# Designing a nanobody against an S24 family peptidase

The target is an S24 family peptidase from Fructilactobacillus sanfranciscensis, possibly a single domain of it.

Target sequence: MNKQKQLIDKLVVKNGNYFVLSCIDNSMEPTIANGSQVVVHEQPDAENGQIAVVLFEDENTATLKRIKKTKTGVILTSDNSEYEPIILNKDKRGHILGIVKMEMKRF

Starting nanobody, numbered sequentially like the target: QVQLVESGGGLVQPGGSLRLSCAASGFTISDYYMGWYRQAPGKQRELVARFGVAGGIYYADSVKGRFTISGDNAKNTVYLQMNSLKPEDTAVYYCNALKLGVLYFPSAKQYWGQGTQVTVSS

This is the structural model for those sequences.
Amino acid sequence: MNKQKQLIDKLVVKNGNYFVLSCIDNSMEPTIANGSQVVVHEQPDAENGQIAVVLFEDENTATLKRIKKTKTGVILTSDNSEYEPIILNKDKRGHILGIVKMEMKRF
Amino acid sequence: QVQLVESGGGLVQPGGSLRLSCAASGFTISDYYMGWYRQAPGKQRELVARFGVAGGIYYADSVKGRFTISGDNAKNTVYLQMNSLKPEDTAVYYCNALKLGVLYFPSAKQYWGQGTQVTVSS
């Protein structure tokens, strides 16, 4: 049995599909600490200002990024100022897996 | 090596049906969250149907009630049953496998197939 699926079943609440993801990068510091866990609501879209789990189509990578919608497209920003924004376009494609609702630390 | 091979595409008239298959090798589909995406000419790739990370099944609004995703663990194959096809369903359909919780850095692996063409026209 997949341990991540068991944790997700425990966290599925009244109105949605939630799962837990371990955060092992620092791009959203200080907002989300490296090493913490986040509760994600699984959905294909995000609104302006939300933190999303983004899957890049041409890479085997995912990341947490803040969504900034503009008239011409979507910009993915990091709360850690050492990271540059990423512009989603024809040459850099990505999909949203869900949005972050909660940060948790485990003891 | 990991491979996803889609099949079952073709030319079909409006109102018709097709069943797409995605045969996986190099991994066991029950360890992954499997899904189908499509891309029409000049458009971005969009999610069609997926076994969700949270345990449910997601369908795009445009296909809900017409398409059904299913899996056969014994054959290591995922299917997309497409009924009541419309010209706007014309696209290349891609199988996707997603695994979360990997041991190193950010934290998803995904694999894509090469796609199968579905054309809905008279």
């Amino acid at each position: 049995m997949n341990k991540q699926k068991q944790l997700i079943d425990k966290l599925v609440v009244k109105n949605g599909n939630y799962f837990v993801l371990s955060c092992i990068d620092n791009s959203m510091e200080p907002t989300i600490a490296n090493g913490s866990q986040v509760v994600v609501h699984e959905q294909p879209d995000a609104e302006n200002g939300q933190i999303a789990v983004v899957l890049f189509e041409d890479e085997n990578t995912a990341t947490l990024k803040r969504i900034k919608k503009t008239k011409t497209g979507v910009i993915l920003t990091s709360d850690n100022s050492e990271y540059e924004p990423i512009i989603l376009n024809k040459d850099k494609r990505g999909h949203i897996l869900g949005i972050v609702k909660m940060e948790m630390k485990r003891f | 090596q990991v491979q996803l091979v889609e099949s079952g595409g073709g030319l079909v008239q409006p109102g018709g049906s097709l069943r797409l298959s995605c045969a996986a090798s190099g991994f066991t589909i029950s360890d992954y969250y499997m899904g189908w995406y499509r891309q029409a000419p000049g458009k971005q790739r969009e999610l069609v149907a997926r076994f969700g990370v949270a345990g449910g099944i997601y369908y795009a609004d445009s296909v809900k009630g017409r398409f059904t995703i299913s899996g056969d663990n014994a054959k290591n194959t995922v299917y997309l049953q497409m009924n009541s096809l419309k010209p706007e369903d014309t696209a290349v359909y891609y199988c996707n496998a997603l695994k979360l919780g990997v041991l190193y850095f950010p934290s998803a692996k995904q694999y894509w197939g090469q796609g199968t063409q579905v054309t809905v026209s008279s």

All structures and binding effects described here are computed, and none has been measured.

## CDR3 and the target's leucine pair

Trial 1 makes the edit L98W. The binder's Leu98, in CDR3, rests against Leu55 and Leu97, two strand residues of the target. The edit is predicted to be deleterious, and the starting sequence remains the working design. The variant has no reliable placement on the target, perhaps because tryptophan's double ring is too bulky for this spot.

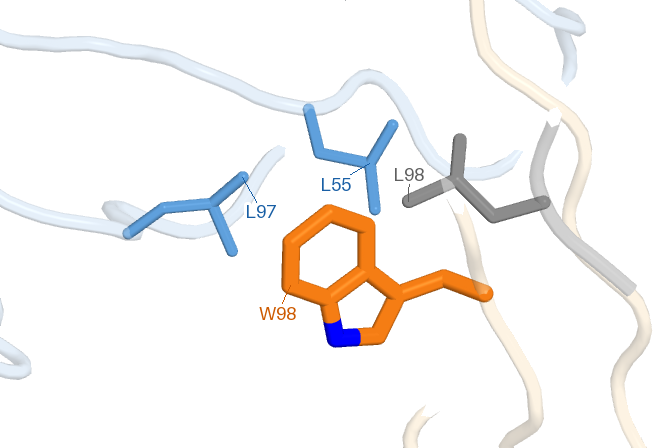
L98W beside the target's Leu55 and Leu97, with the old side chain in gray, the new one in orange and target residues in blue. Only one of the repeated predictions is pictured each time, with dashes for its possible hydrogen bonds; the text counts only contacts that most of the models share.

Trial 2 tries L98F at the same position, facing the same two leucines. The modelled interaction gets stronger, and Phe98 enters the working design. It keeps both contacts, and a single ring plausibly covers this nonpolar patch more fully than leucine does. The binder also shifts: its Tyr33 gains contacts with the target's Glu42 and Leu97, while its framework residues Tyr37 and Arg45 lose the target's His95 and Glu57, respectively. The benefit may therefore be partly indirect.

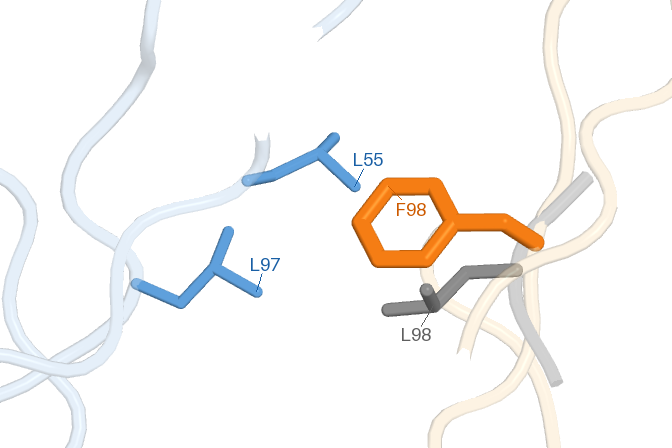
L98F with the target's Leu55 and Leu97.

## The CDR3 flank and the Glu42 site

Trial 3 is S107K, at a CDR3 serine with no consistent target contact. The change is predicted to be neutral and is not kept. Lys107 reaches the target's Thr61, and the binder's Tyr58 and Leu103 pick up contacts too. Added contacts evidently need not improve a design.

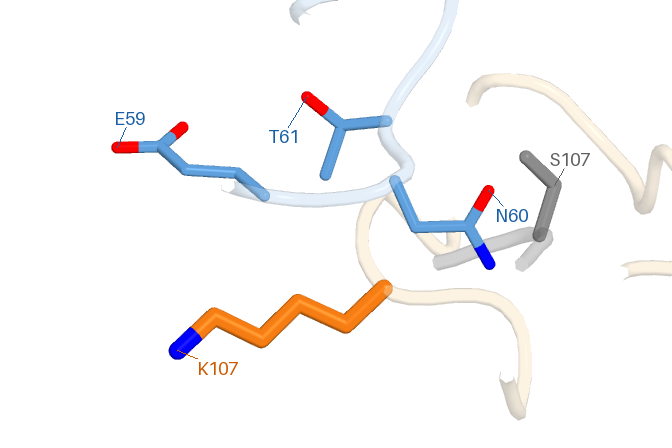
S107K near the target's Glu59, Asn60 and Thr61, with the old binder superimposed on the new pose.

Trial 4, Y33F, removes the hydroxyl from a CDR1 tyrosine that hydrogen-bonds to the target's Glu42 and lies against Glu42 and Leu97. By the score the variant is level with the working design, so tyrosine stays. Phe33 loses the hydrogen bond, keeps the packing and adds the target's Phe19. The bond may be worth little, since a polar group gives up water to form one.

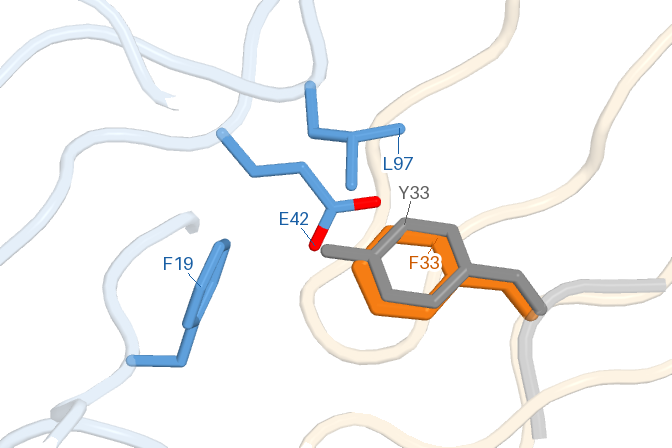
Y33F among the target's Phe19, Glu42 and Leu97.

Trial 5 makes G56A in CDR2, where the glycine's backbone hydrogen-bonds to the target's Glu42. The edit is predicted to be beneficial and is carried forward. Ala56 preserves that bond and now also packs against Glu42. The methyl group probably fills a little space, and it may steady the loop, because alanine allows fewer backbone conformations than glycine.

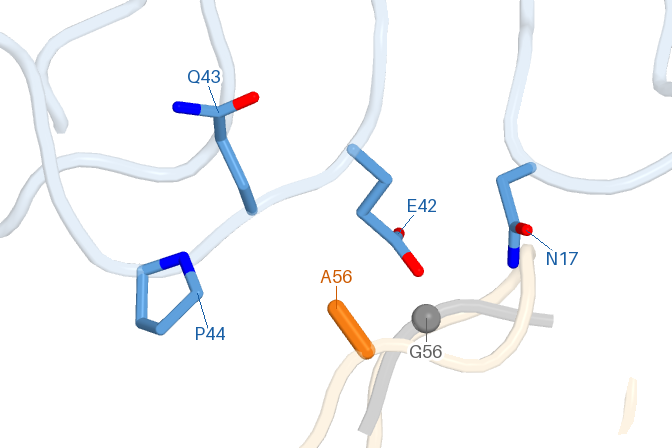
G56A with the target's Asn17, Glu42, Gln43 and Pro44.

Trial 6 is F105L, replacing a CDR3 ring that has no lasting contact with the target. The modelled interaction is about unchanged, and the edit is dropped. Leu105 only grazes the target's Ile24 and Thr61, while the binder's Tyr104 gains contacts with target residues Asp25, Ala62 and Thr63. This part of the loop seems able to rearrange with little net effect.

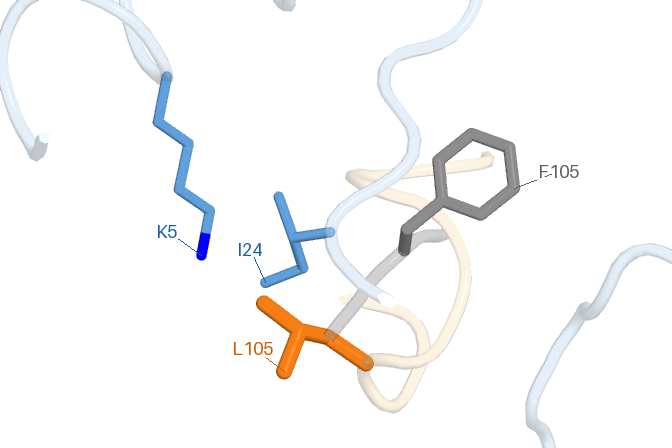
F105L with the target's Lys5 and Ile24, the old binder superimposed on the new pose.

Trial 7 combines L100F+P106N in CDR3. The binder's Leu100 sits against the target's Phe19, Leu21 and Leu97, while Pro106 just brushes the target's Thr61. The pair is far inferior by the score and is discarded. No dependable complex is predicted. A ring could crowd the site at position 100, or asparagine could alter the loop's shape, but this trial cannot separate the two.

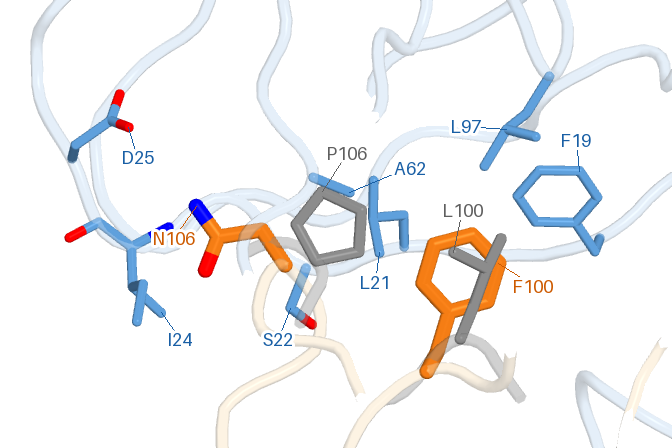
L100F+P106N with target residues including Phe19, Leu21, Ala62 and Leu97.

## CDR2 and the surrounding hydrophobic contacts

Trial 8 pairs A54L+P106I. In CDR2, Ala54 touches the target's Asn17 and Glu42 and hydrogen-bonds to both through its backbone, and Pro106 still has only its faint contact with the target's Thr61. Together the edits are predicted to be beneficial, and both join the working design.

Leu54 loses the bond to Asn17 but keeps the one to Glu42, and its packing extends to the target's Tyr18 and Phe19. Ile106 lightly meets target residues Asn60, Thr61 and Ala62. Elsewhere, the binder's Arg45 regains its salt bridge to the target's Glu57, and Gln110 bonds to that residue's backbone. Leucine against aromatic residues is an attractive explanation, but neither edit is tested alone.

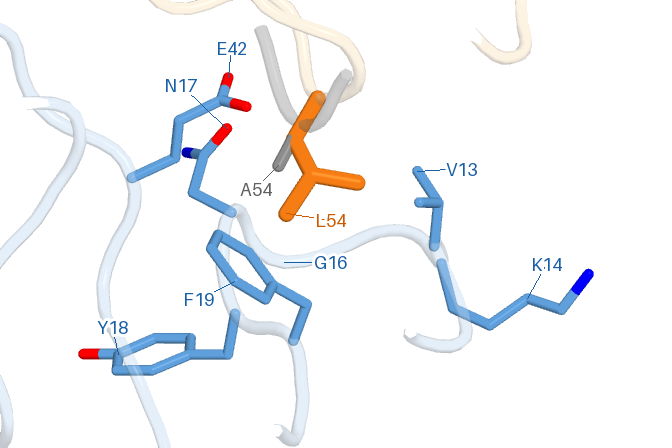
A54L with target residues including Asn17, Tyr18, Phe19 and Glu42.

Trial 9 is V53I+I106L. The binder's Val53 makes a backbone hydrogen bond to the target's Glu42, and Ile106 skims the target from Asn60 to Ala62. The combination is predicted to be neutral, and neither edit is retained. Ile53 keeps the bond, while Leu106 settles against the target's Leu21, Ala62 and Thr63 and forms a backbone bond with Ala62. The Arg45 salt bridge disappears, however, so gains and losses may cancel.

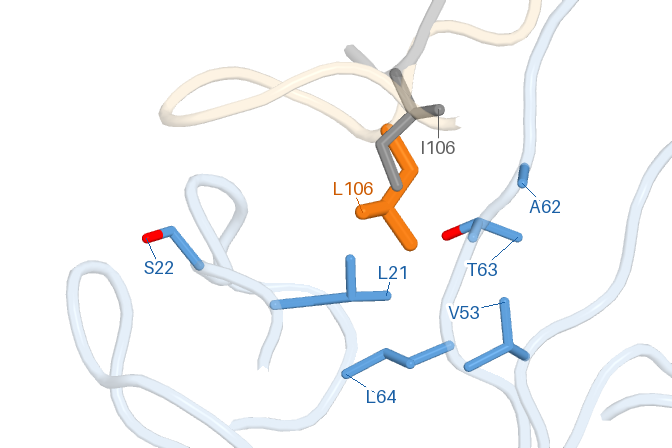
I106L with target residues including Leu21, Ala62 and Thr63.

Trial 10, F98G, removes the CDR3 side chain that covers the target's Leu55 and Leu97. The modelled interaction gets much weaker, so Phe98 stays. The variant finds no trustworthy binding position, probably because glycine leaves the patch uncovered and loosens the loop. The variants at this position suggest a preferred size: glycine is too small, leucine serves, phenylalanine fits best and tryptophan is too large.

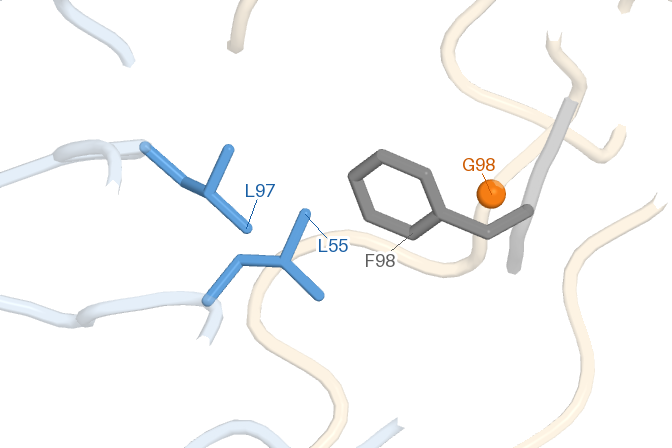
F98G with the target's Leu55 and Leu97, the variant superimposed on the earlier pose.

Trial 11 repeats Y33F in the current working design, where Tyr33 still hydrogen-bonds to the target's Glu42 and contacts Glu42 and Leu97. The predicted effect is neutral, and tyrosine is again retained. Phe33 holds both packing contacts without the bond, this time without adding Phe19. The hydroxyl thus appears dispensable in both backgrounds.

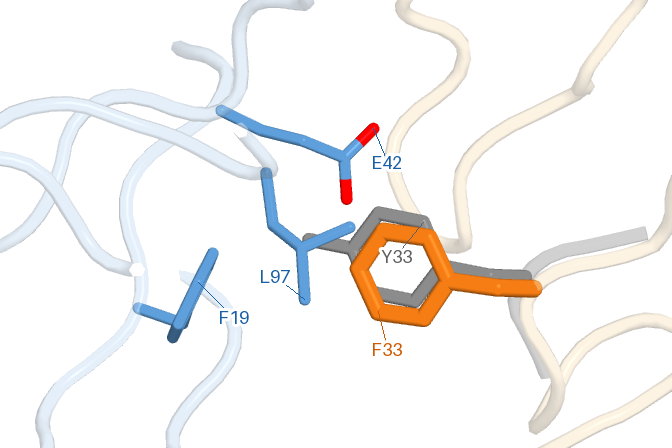
Y33F with the target's Phe19, Glu42 and Leu97.

Trial 12 makes L54K. The binder's Leu54 lies against the target's Asn17, Tyr18, Phe19 and Glu42, with its backbone bonded to Glu42. The edit is predicted to be strongly deleterious and is rejected. Lys54 keeps all of these except Tyr18, and it forms no salt bridge despite the nearby glutamate. One lost contact hardly explains so large a drop. A likely extra cost is shielding an unpaired charge from water, which neither alanine nor leucine has to pay.

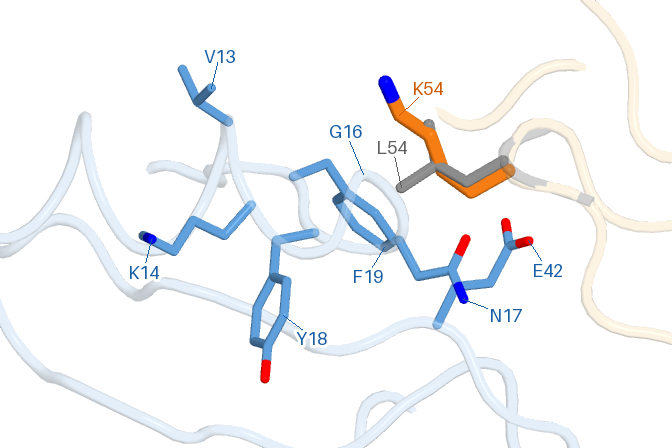
L54K with target residues including Asn17, Tyr18, Phe19 and Glu42.

## The base of CDR3 and the CDR1 ring

Trial 13 is Q110L. This CDR3 glutamine hydrogen-bonds to the backbone of the target's Glu57, and its own backbone bonds to the target's Asn60. By the score the variant is far inferior, so Gln110 remains. The complex can no longer be modelled with confidence. Leucine is similar in size but has no side-chain amide, which suggests that the bond to the target's loop helps locate the binder.

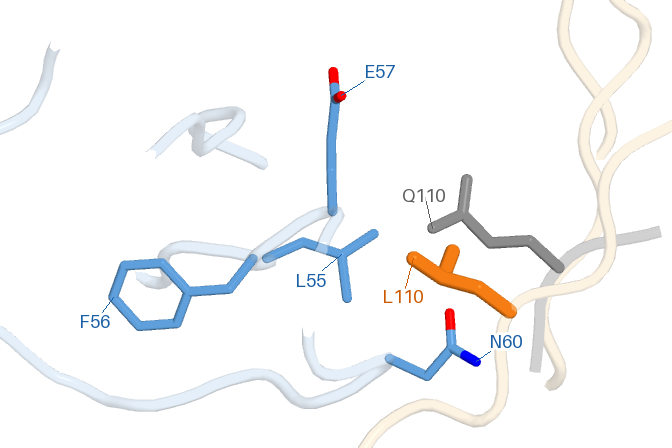
Q110L with the target's Leu55, Phe56, Glu57 and Asn60.

Trial 14 combines Y33F+L100V. The binder's Tyr33 engages the target's Glu42 and Leu97, and Leu100 contacts the target's Phe19 and Leu97. The modelled interaction becomes far weaker, and the pair is set aside. No convincing arrangement of the two proteins emerges. Because Y33F alone is neutral in this same working design, suspicion falls on L100V, although the edits could interact. Valine is shorter and branches close to the backbone, so it may fail to reach the hydrophobic surface.

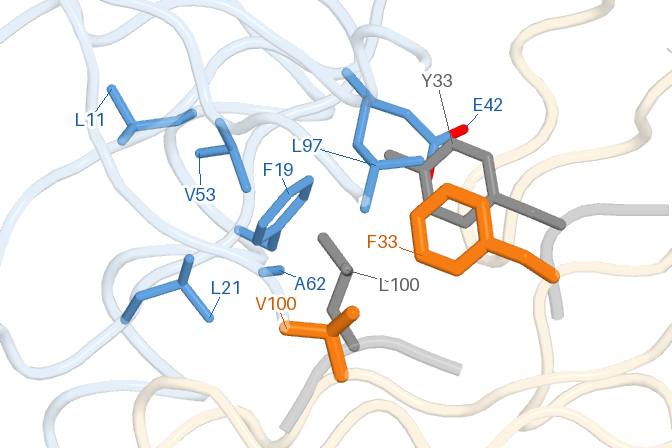
Y33F+L100V with target residues including Phe19, Leu21, Glu42 and Leu97.

Trial 15 makes Y33W+L103Y. Tyr33 has the same contacts with the target's Glu42 and Leu97, while Leu103 in CDR3 only skirts the target from Leu21 to Ile24. The variant is superior by the score and becomes the working design. Trp33 hydrogen-bonds to Glu42 and packs against it and the target's Phe19, giving up Leu97. Tyr103 makes just a glancing contact with Ile24. The broader ring at position 33 may suit its site, but the benefit cannot be assigned to either edit alone.

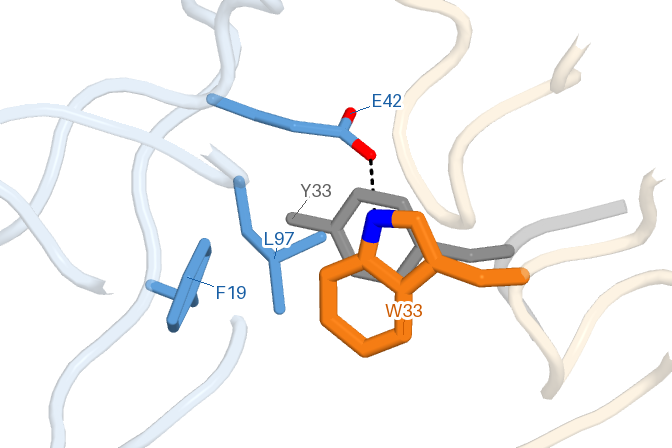
Y33W with the target's Phe19, Glu42 and Leu97.

Trial 16 is K109L+Q110H. The binder's Lys109 hardly meets the target's Asn60, while Gln110 lies against the target's Leu55 and makes its bonds to Glu57 and Asn60. The pair is predicted to be strongly deleterious and is not kept. Leu109 has no stable contact, and His110 touches Asn60 but makes neither hydrogen bond. The binder's Arg45 also loses salt bridges to the target's Glu57 and Asp58. The result is consistent with a need for glutamine at 110, though K109L may contribute.

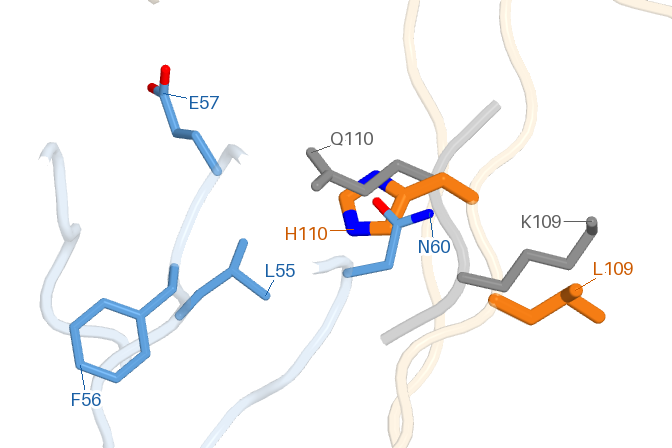
K109L+Q110H with the target's Leu55, Phe56, Glu57 and Asn60.

## The whole interface

The best design comes from trial 15 and carries Y33W+A54L+G56A+L98F+L103Y+P106I. It is far superior to the starting nanobody by the score, and its interface is predicted with confidence.

Final sequence: QVQLVESGGGLVQPGGSLRLSCAASGFTISDYWMGWYRQAPGKQRELVARFGVLGAIYYADSVKGRFTISGDNAKNTVYLQMNSLKPEDTAVYYCNAFKLGVYYFISAKQYWGQGTQVTVSS

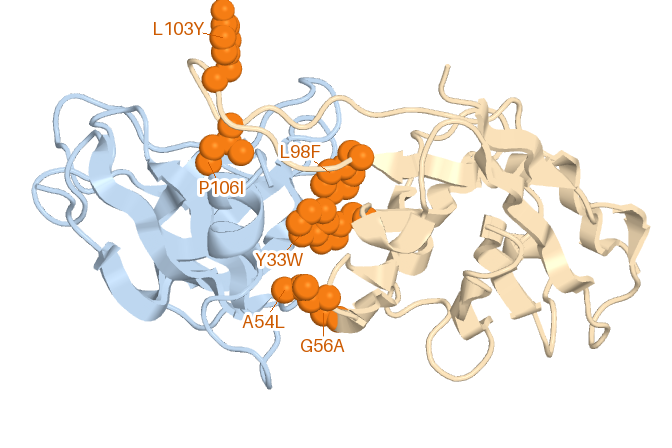
The final complex, with the target in pale blue, the binder in pale orange and side chains that differ from the start as orange spheres.

## What this target wants from a binder

The predictions favor well-fitted nonpolar side chains over the target's strands. Phenylalanine at binder position 98 covers the target's Leu55 and Leu97, and leucine at 100 meets its Phe19, Leu21 and Leu97. Glycine and tryptophan are best avoided at 98, and both paired edits that replace Leu100 fare much worse.

Around the target's Glu42, the favored arrangement is a set of backbone hydrogen bonds from binder residues 53 to 56, with alanine at 56 and a nonpolar residue such as leucine at 54. Lysine at 54 is disfavored. Binder position 33 accepts an aromatic ring with or without a hydrogen bond, and the best design has tryptophan there.

At the target's loop from Glu57 to Asn60, the predictions favor keeping the binder's Gln110 and its hydrogen bonds. The binder's Arg45 adds salt bridges nearby, although that position is never edited. Binder positions 105 and 107 appear more tolerant, and the substitutions tried there bring new contacts with no predicted gain in binding.